Engineer: How does a small protein hold a surface where greasy side chains lie beside charged groups and a loop with exposed backbone? That is the problem at this site on ribosome maturation factor RimM, from a Bdellovibrionales bacterium.

The target sequence is: MAIENEKTNFYSVGRVKEAHGLRGELYVKLRSKRADWLEQIENVFLAKSEQGMEIKKFHLEKAKVHKEGLILKLKEISDRTQAEQCKGQFMLIPSSLLLTSDEKNYYFYEIQGFKVIDSKLGEVGVIKNFGSNGAQDLILVEGRFGEVDIPYIDEFIDKVDFKKREILMNLPEGLVELNVN

The starting minibinder, 74 residues long, is: GRELLKERTITVPADLTPMEAFSELIDELNAMLEEIKAERPELAKPIEHGKQDIEQNGNTYTLRILGPEEEELQ

Predicted structure:
């Protein structure tokens, strides 16, 4: 059964963290270590929210992998002042450019709708959305505990099962109760 | 809930690349947003907390702009 995101045509791959240098480059911190889509884009789309409001289109002149992100040179942004105005914005790409990955190398959109099962609590719920607390990516899980923000970090993840569409986790005791929205 | 502020269906050529199709969708969404701001100037700032949806069926796209949650308008 294909569970493609027919209702969502784009995905936030990262966020502008800071201006880079004096000539208008942007450092975009990526959500994933993969950027396979980079060779397929000639435009960059930035928005103030992950919901895609007021999306601005830019021409990509140059991109370079740097640390956990990209340094981008955009034609329309020529100095540091202009680059600083982009801080905090989300970089969007069409979802169709994201390749299906295996259980170890996947994009966050691929696990939307997956069931989260904790080793101690059992079924927690279903991944409805994603977020961030500035330092960590969060999965927003809705289920029998209500809406729960769960840090999506390697220490908590036991297995990602694409066939069953399940994520097995080992969450610290009490974490779910502390992160109920 | 969110108020549906504008909905529009467009069909793009089937031979567009994903980036070309996306670029056209963004242009249309931005046009719809400008129409909303012109028609209801009081929403120009609150709309930053709104939501955009793109629903695809083949090469036909339904574009929606939803307002902020009603609580955010107070």
């Amino acid at each position: 059964m294909a569970i493609e995101n027919e209702k969502t045509n784009f995905y936030s791959v990262g966020r502008v963290k800071e201006a880079h240098g004096l000539r208008g480059e942007l450092y975009v911190k990526l959500r994933s270590k993969r950027a396979d889509w980079l060779e397929q884009i000639e435009n960059v789309f930035l928005a103030k929210s992950e919901q895609g409001m007021e999306i601005k289109k830019f021409h990509l002149e140059k991109a370079k992998v740097h640390k956990e992100g990209l340094i981008l040179k955009l034609k329309e942004i020529s100095d540091r002042t202009q680059a600083e105005q982009c801080k905090g914005q989300f970089m969007l790409i069409p979802s169709s450019l994201l390749l299906t990955s295996d259980e170890k190398n996947y994009y966050f959109y691929e696990i939307q709708g997956f069931k989260v099962i904790d080793s101690k609590l059992g079924e927690v719920g279903v991944i409805k959305n994603f977020g961030s607390n500035g330092a960590q990516d969060l999965i927003l899980v809705e289920g029998r505990f209500g809406e729960v923000d769960i840090p999506y970090i390697d220490e908590f993840i036991d297995k990602v099962d694409f066939k069953k569409r399940e994520i097995l986790m080992n969450l610290p005791e009490g974490l779910v109760e502390l992160n109920v929205n | 809930g969110r108020e549906l502020l504008k909905e529009r269906t467009i069909t793009v050529p089937a031979d567009l690349t994903p980036m070309e199709a996306f670029s056209e969708l963004i242009d249309e969404l931005n046009a719809m947003l400008e129409e909303i701001k012109a028609e209801r100037p009081e929403l120009a700032k609150p709309i930053e907390h709104g939501k955009q949806d793109i629903e695809q069926n083949g090469n036909t796209y339904t574009l929606r702009i939803l307002g902020p949650e009603e609580e955010e308008l107070q």

Analyst: Nothing here comes from an assay; the structures and the effects on binding are all predictions. The binder's first helix lays M19, F22 and I26 across a hydrophobic patch around target F45, with polar contacts farther along. Its second strand meets the target's N-terminal stretch and the loop around target G52. Each design is compared with the parent sequence, meaning the best one so far.

Engineer: Classify the effect of Q56->M, in the binder's second strand, on affinity: enhancing, neutral or detrimental?

Analyst: Neutral, by prediction. The glutamine pairs its backbone with target E6 and hydrogen-bonds to target N9, whereas methionine finds no lasting partner. Those bonds apparently add little, and the parent sequence stays.

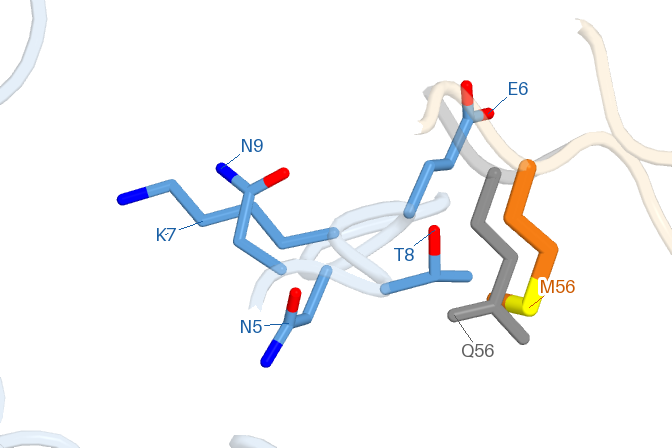
Binder Q56->M near target N5 through N9, with the old side chain gray, the new one orange and target residues blue. Here and below, any dashes link polar atoms that lie close in one sampled model; only those that persist from model to model count as bonds in the text.

Engineer: Would E55->K, next door, make the binder better?

Analyst: Probably not; it looks unchanged. The glutamate rests against target K7. Lysine loses that contact, perhaps through charge repulsion, and binder Q56 loses its backbone bond to target E6, at no evident cost.

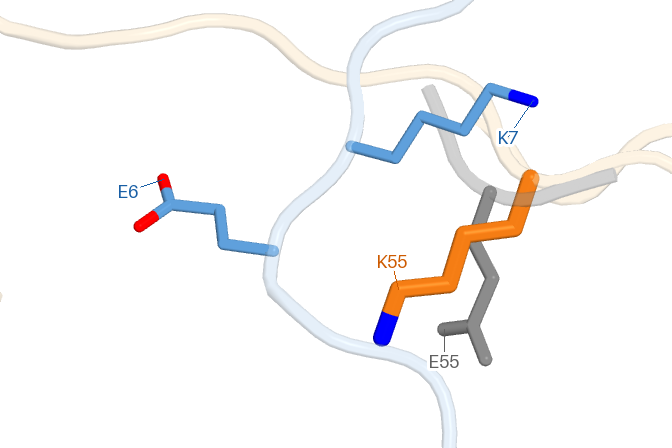
Binder E55->K beside target E6 and K7.

Engineer: What is the expected affinity change for N30->M, in the first helix?

Analyst: A large predicted decrease. The asparagine hydrogen-bonds to the backbone of target I55, and with methionine the binder cannot be placed reliably. Methionine has no amide to make that bond, so it plausibly removes an anchor on the target loop.

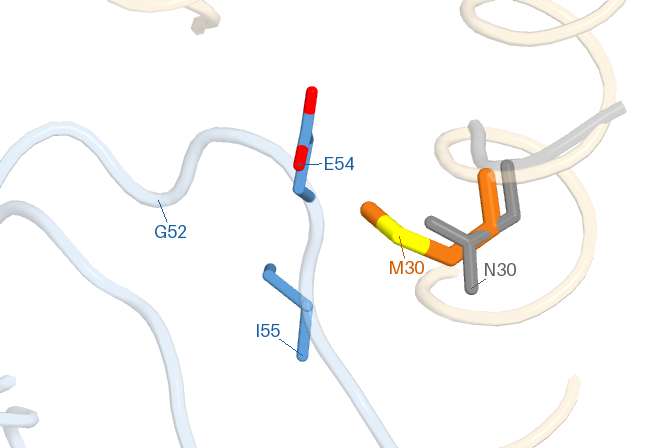
Binder N30->M, laid onto the parent sequence's pose, near target G52, E54 and I55.

Engineer: How would you classify E55->L, back in the second strand?

Analyst: As neutral for predicted affinity. Leucine leans on target K7 much as glutamate does. With the charge either reversed or removed to no effect, this position seems tolerant.

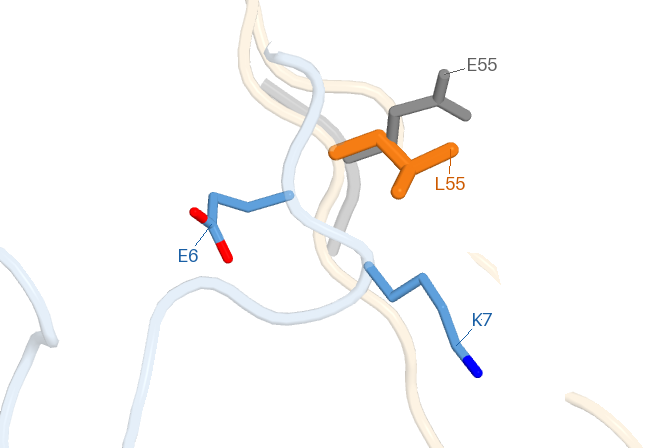
Binder E55->L with target E6 and K7.

Engineer: Would K37->Q, in the first helix, improve the binder?

Analyst: Probably not; the prediction is about the same. The lysine's salt bridge to target E54 disappears with nothing in its place, and the backbone bond between binder Q56 and target E6 goes too. Salt bridges often yield little when water can solvate the separated charges, which may apply here.

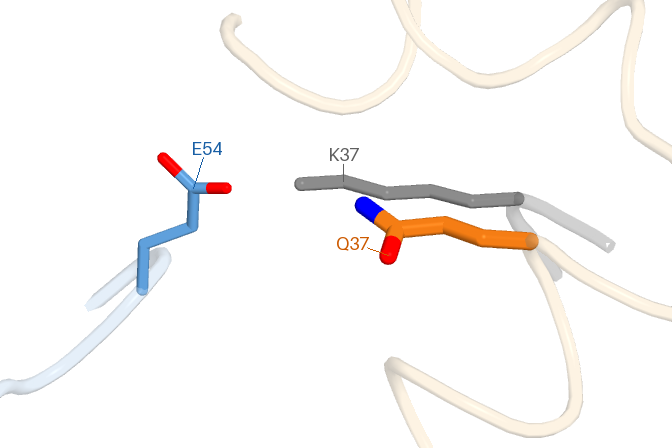
Binder K37->Q with target E54.

Engineer: What affinity change is expected for F22->Y, in the same helix?

Analyst: A predicted increase, so this design becomes the parent sequence. Phenylalanine touches target F10, F45, I93 and P94, while tyrosine keeps only F10 and P94. However, binder I26 now reaches target F10 and K57, and binder S23 gains a backbone hydrogen bond with that lysine. The added hydroxyl may shift the ring and let the helix settle more favorably.

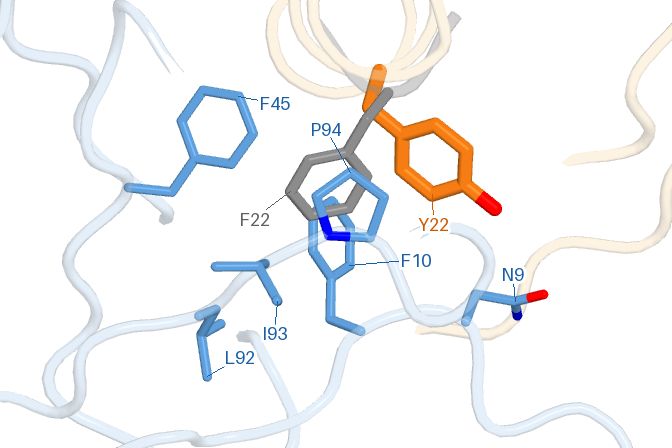
Binder F22->Y among target F10, F45, I93 and P94.

Engineer: Is E48->L in the second helix, together with I54->V in the second strand, enhancing, neutral or detrimental?

Analyst: Detrimental, as modelled. Binder E48 only grazes target S49 and M53, whereas leucine makes a backbone hydrogen bond with S49 and touches target E54. Binder I54 contacts target N9 and F10, but the shorter valine pairs with target T8 instead. Binder Y22 gains a hydrogen bond to target S96, while binder P18 and M19 lose target L97 and P94, respectively. Lost hydrophobic packing could be the cost, though this design cannot separate the mutations.

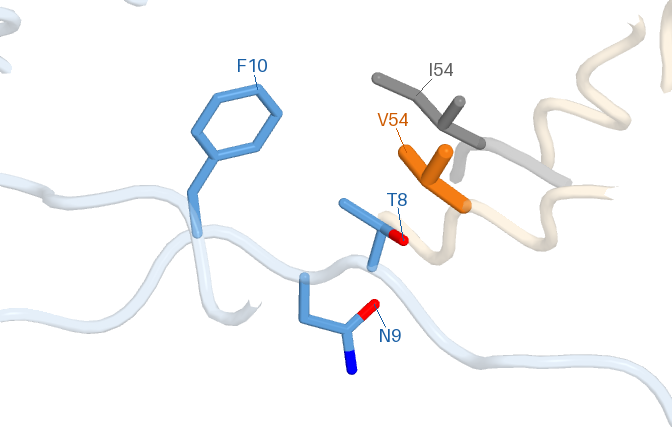
Binder I54->V beside target T8, N9 and F10.

Engineer: Would D53->S, in the second strand, make the binder better?

Analyst: Probably not; it looks worse. The aspartate lies against target K7 and hydrogen-bonds to target N9, and serine holds neither. Binder Q52 also loses its backbone pairing with target Q51, which suggests that the aspartate helps position the strand.

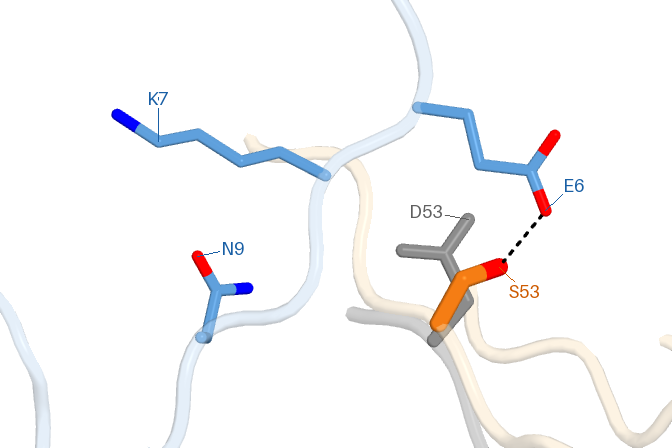
Binder D53->S near target E6, K7 and N9.

Engineer: What is the expected affinity change for E48->F with E55->M?

Analyst: None to speak of is predicted. Both glutamates only brush the target, while phenylalanine settles on target M53 and methionine on target N5, E6 and K7. Binder Q52 and N57 gain hydrogen bonds to target N9 and N5, respectively. Against that, binder L33 and I47 let go of target M53, and binder D53 loses its bond to target N9. The gains and losses may cancel.

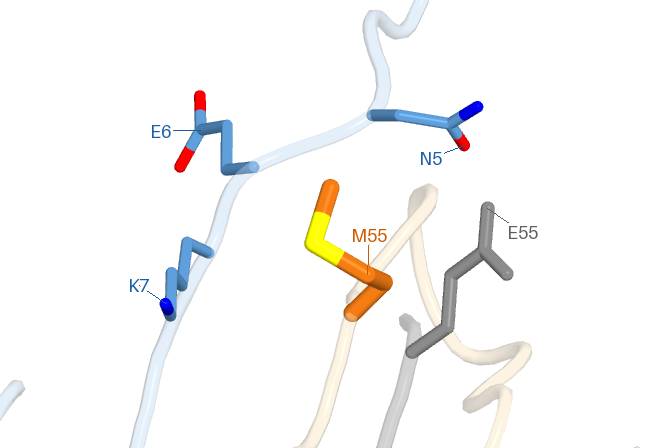
Binder E55->M alongside target N5, E6 and K7.

Engineer: Classify D53->V combined with L66->F, in the third strand.

Analyst: Detrimental to predicted affinity. Valine gives up the aspartate's contacts with target K7 and N9, and target Q51 loses both its packing with binder K51 and its backbone pairing with binder Q52. Neither side chain at position 66 engages the target. The resemblance to the serine design points toward position 53, although an effect of F66 on the fold remains possible.

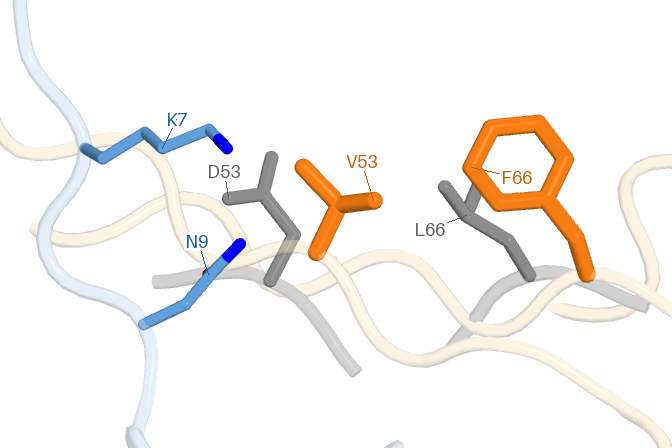
Binder D53->V and L66->F, with target K7 and N9.

Engineer: Would E34->Y, in the first helix, plus E48->D make a better binder?

Analyst: Probably not; it looks unchanged. Position 34 has no steady partner before or after. The aspartate at 48 sits near the like charge of target E54, and binder D53 loses its bond to target N9. That bond alone therefore seems insufficient to explain why D53 matters.

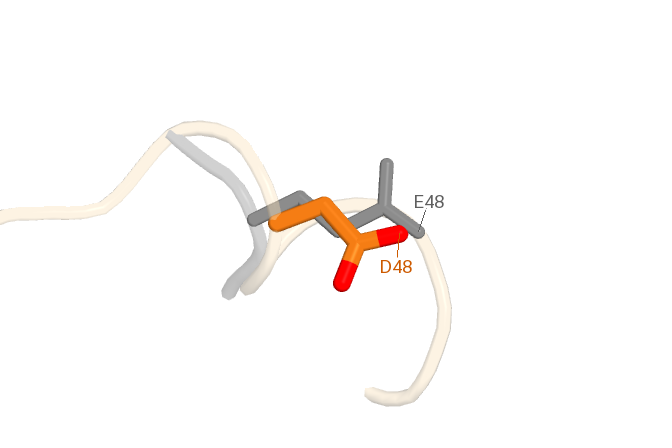
Binder E48->D, with no target residue close enough to be drawn.

Engineer: What change in affinity should we expect from I54->T alone?

Analyst: A computed decrease. Threonine keeps the backbone bond with target N9 and adds pairing and packing with target T8, but leaves target F10. Binder D53 also loses its bond to N9. Valine likewise abandons F10, so I infer that isoleucine's larger hydrocarbon side chain is useful for reaching that ring.

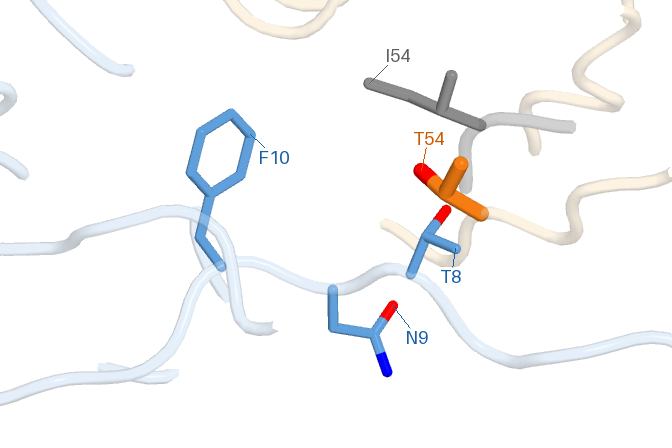
Binder I54->T beside target T8, N9 and F10.

Engineer: Is H49->K, in the second helix, enhancing, neutral or detrimental?

Analyst: Neutral in the prediction. Neither histidine nor lysine keeps hold of the target. Elsewhere, binder E20 no longer sits near the like charge of target E42, and binder Q52 loses its backbone pairing with target Q51. That pairing can apparently go without a net penalty.

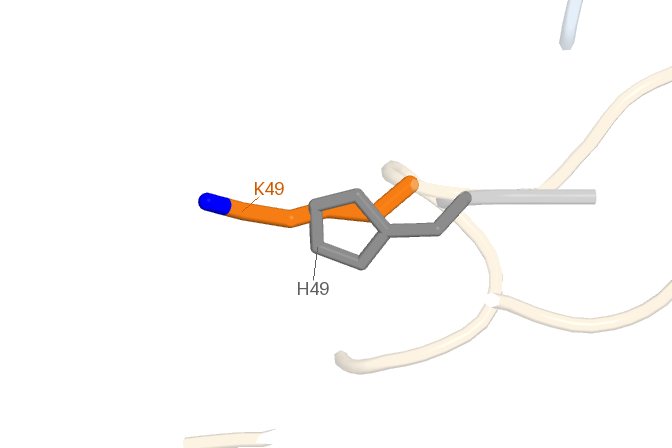
Binder H49->K, with no target residue near enough to show.

Engineer: Would D53->E improve the binder?

Analyst: Probably not; it comes out worse. Glutamate preserves the charge but loses target K7 and N9. Binder K51 also parts from target Q51, while binder Q52 loses its pairing with Q51 and its packing against target G52. Every replacement at 53 disturbs both the N-terminal contacts and the loop contacts, so aspartate's particular length and polarity may support them together.

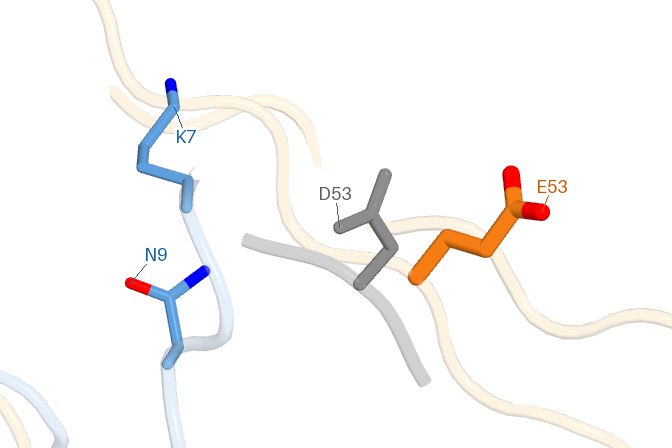
Binder D53->E near target K7 and N9.

Engineer: What is the expected affinity change for S23->E, in the first helix, with E55->D?

Analyst: A large predicted drop, with no trustworthy bound arrangement. In the parent sequence, S23 hydrogen-bonds with target K57 through backbone and side chain, while E55 hardly reaches target K7. Since position 55 tolerates other mutations, I suspect that glutamate is too bulky at 23, despite the opposite charge nearby. Neither mutation is tested alone, however.

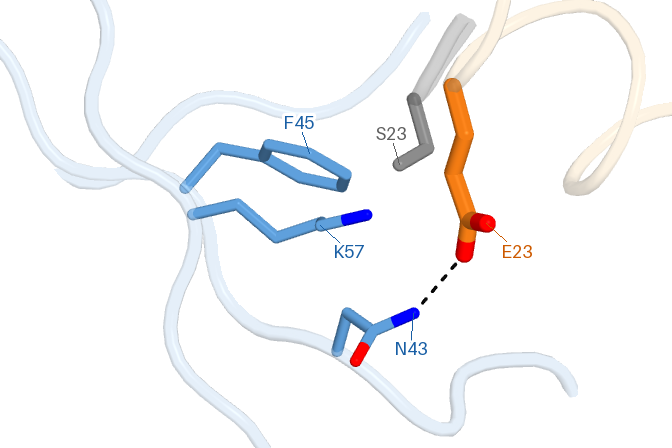
Binder S23->E near target N43, F45 and K57.

Engineer: Classify Q52->S, in the second strand, with T62->I, in the third.

Analyst: Enhancing, by prediction, and both mutations are carried forward. Serine keeps the glutamine's backbone pairing with target Q51 and its contact with target G52. It gives up target F10 but adds hydrogen bonds to the backbone of Q51 and G52. Binder E48 comes near the like charge of target E54, and binder D53 loses its bond to target N9. A short hydroxyl side chain plausibly fits this loop well. Position 62 has no steady target contact either way, but isoleucine favors strands and could help the fold, so the credit belongs to the pair.

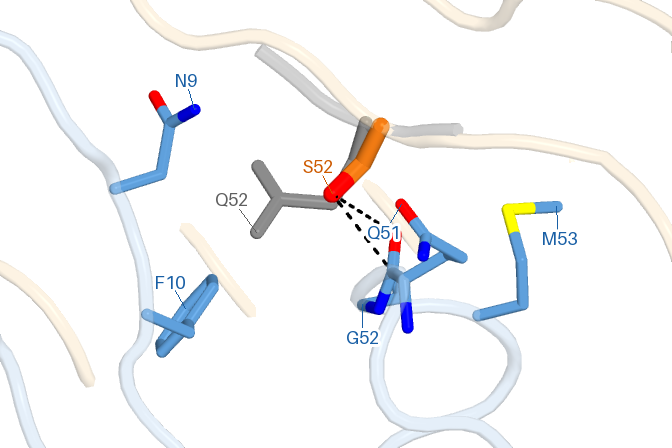
Binder Q52->S among target N9, F10, Q51, G52 and M53.

Engineer: Which design is best overall?

Analyst: That one, carrying F22->Y, Q52->S and T62->I. It is predicted to be far better than the start, and its interface is modelled with confidence.

Its sequence is: GRELLKERTITVPADLTPMEAYSELIDELNAMLEEIKAERPELAKPIEHGKSDIEQNGNTYILRILGPEEEELQ

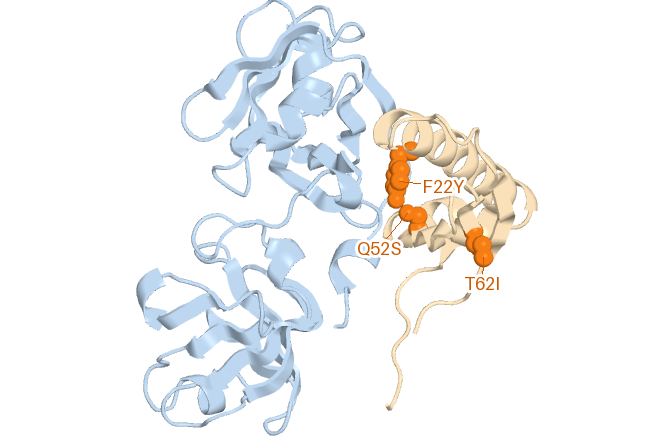
The whole final complex, with the target pale blue, the binder pale orange and side chains that differ from the start as orange spheres.

Engineer: So what does this target want from a binder?

Analyst: The predictions favor a helix that covers the patch around target F10, F45 and P94, with tyrosine preferred to phenylalanine at binder position 22. Binder P18, M19 and I26 supply hydrophobic packing, D27 pairs with target K57, and binder L33 and I47 cover target M53, although no mutation tests these. Hydrogen bonds to the target loop's backbone appear valuable, from asparagine at binder 30 and serine at 52, the latter favored together with isoleucine at 62. The predictions also favor keeping aspartate at 53, isoleucine at 54 and probably a small serine at 23.

They disfavor methionine at 30, even a conservative replacement at 53, smaller side chains at 54 and probably glutamate at 23. The mutations tried at binder 34, 37, 48, 49, 55 and 56 bring no predicted gain, even where they add contacts.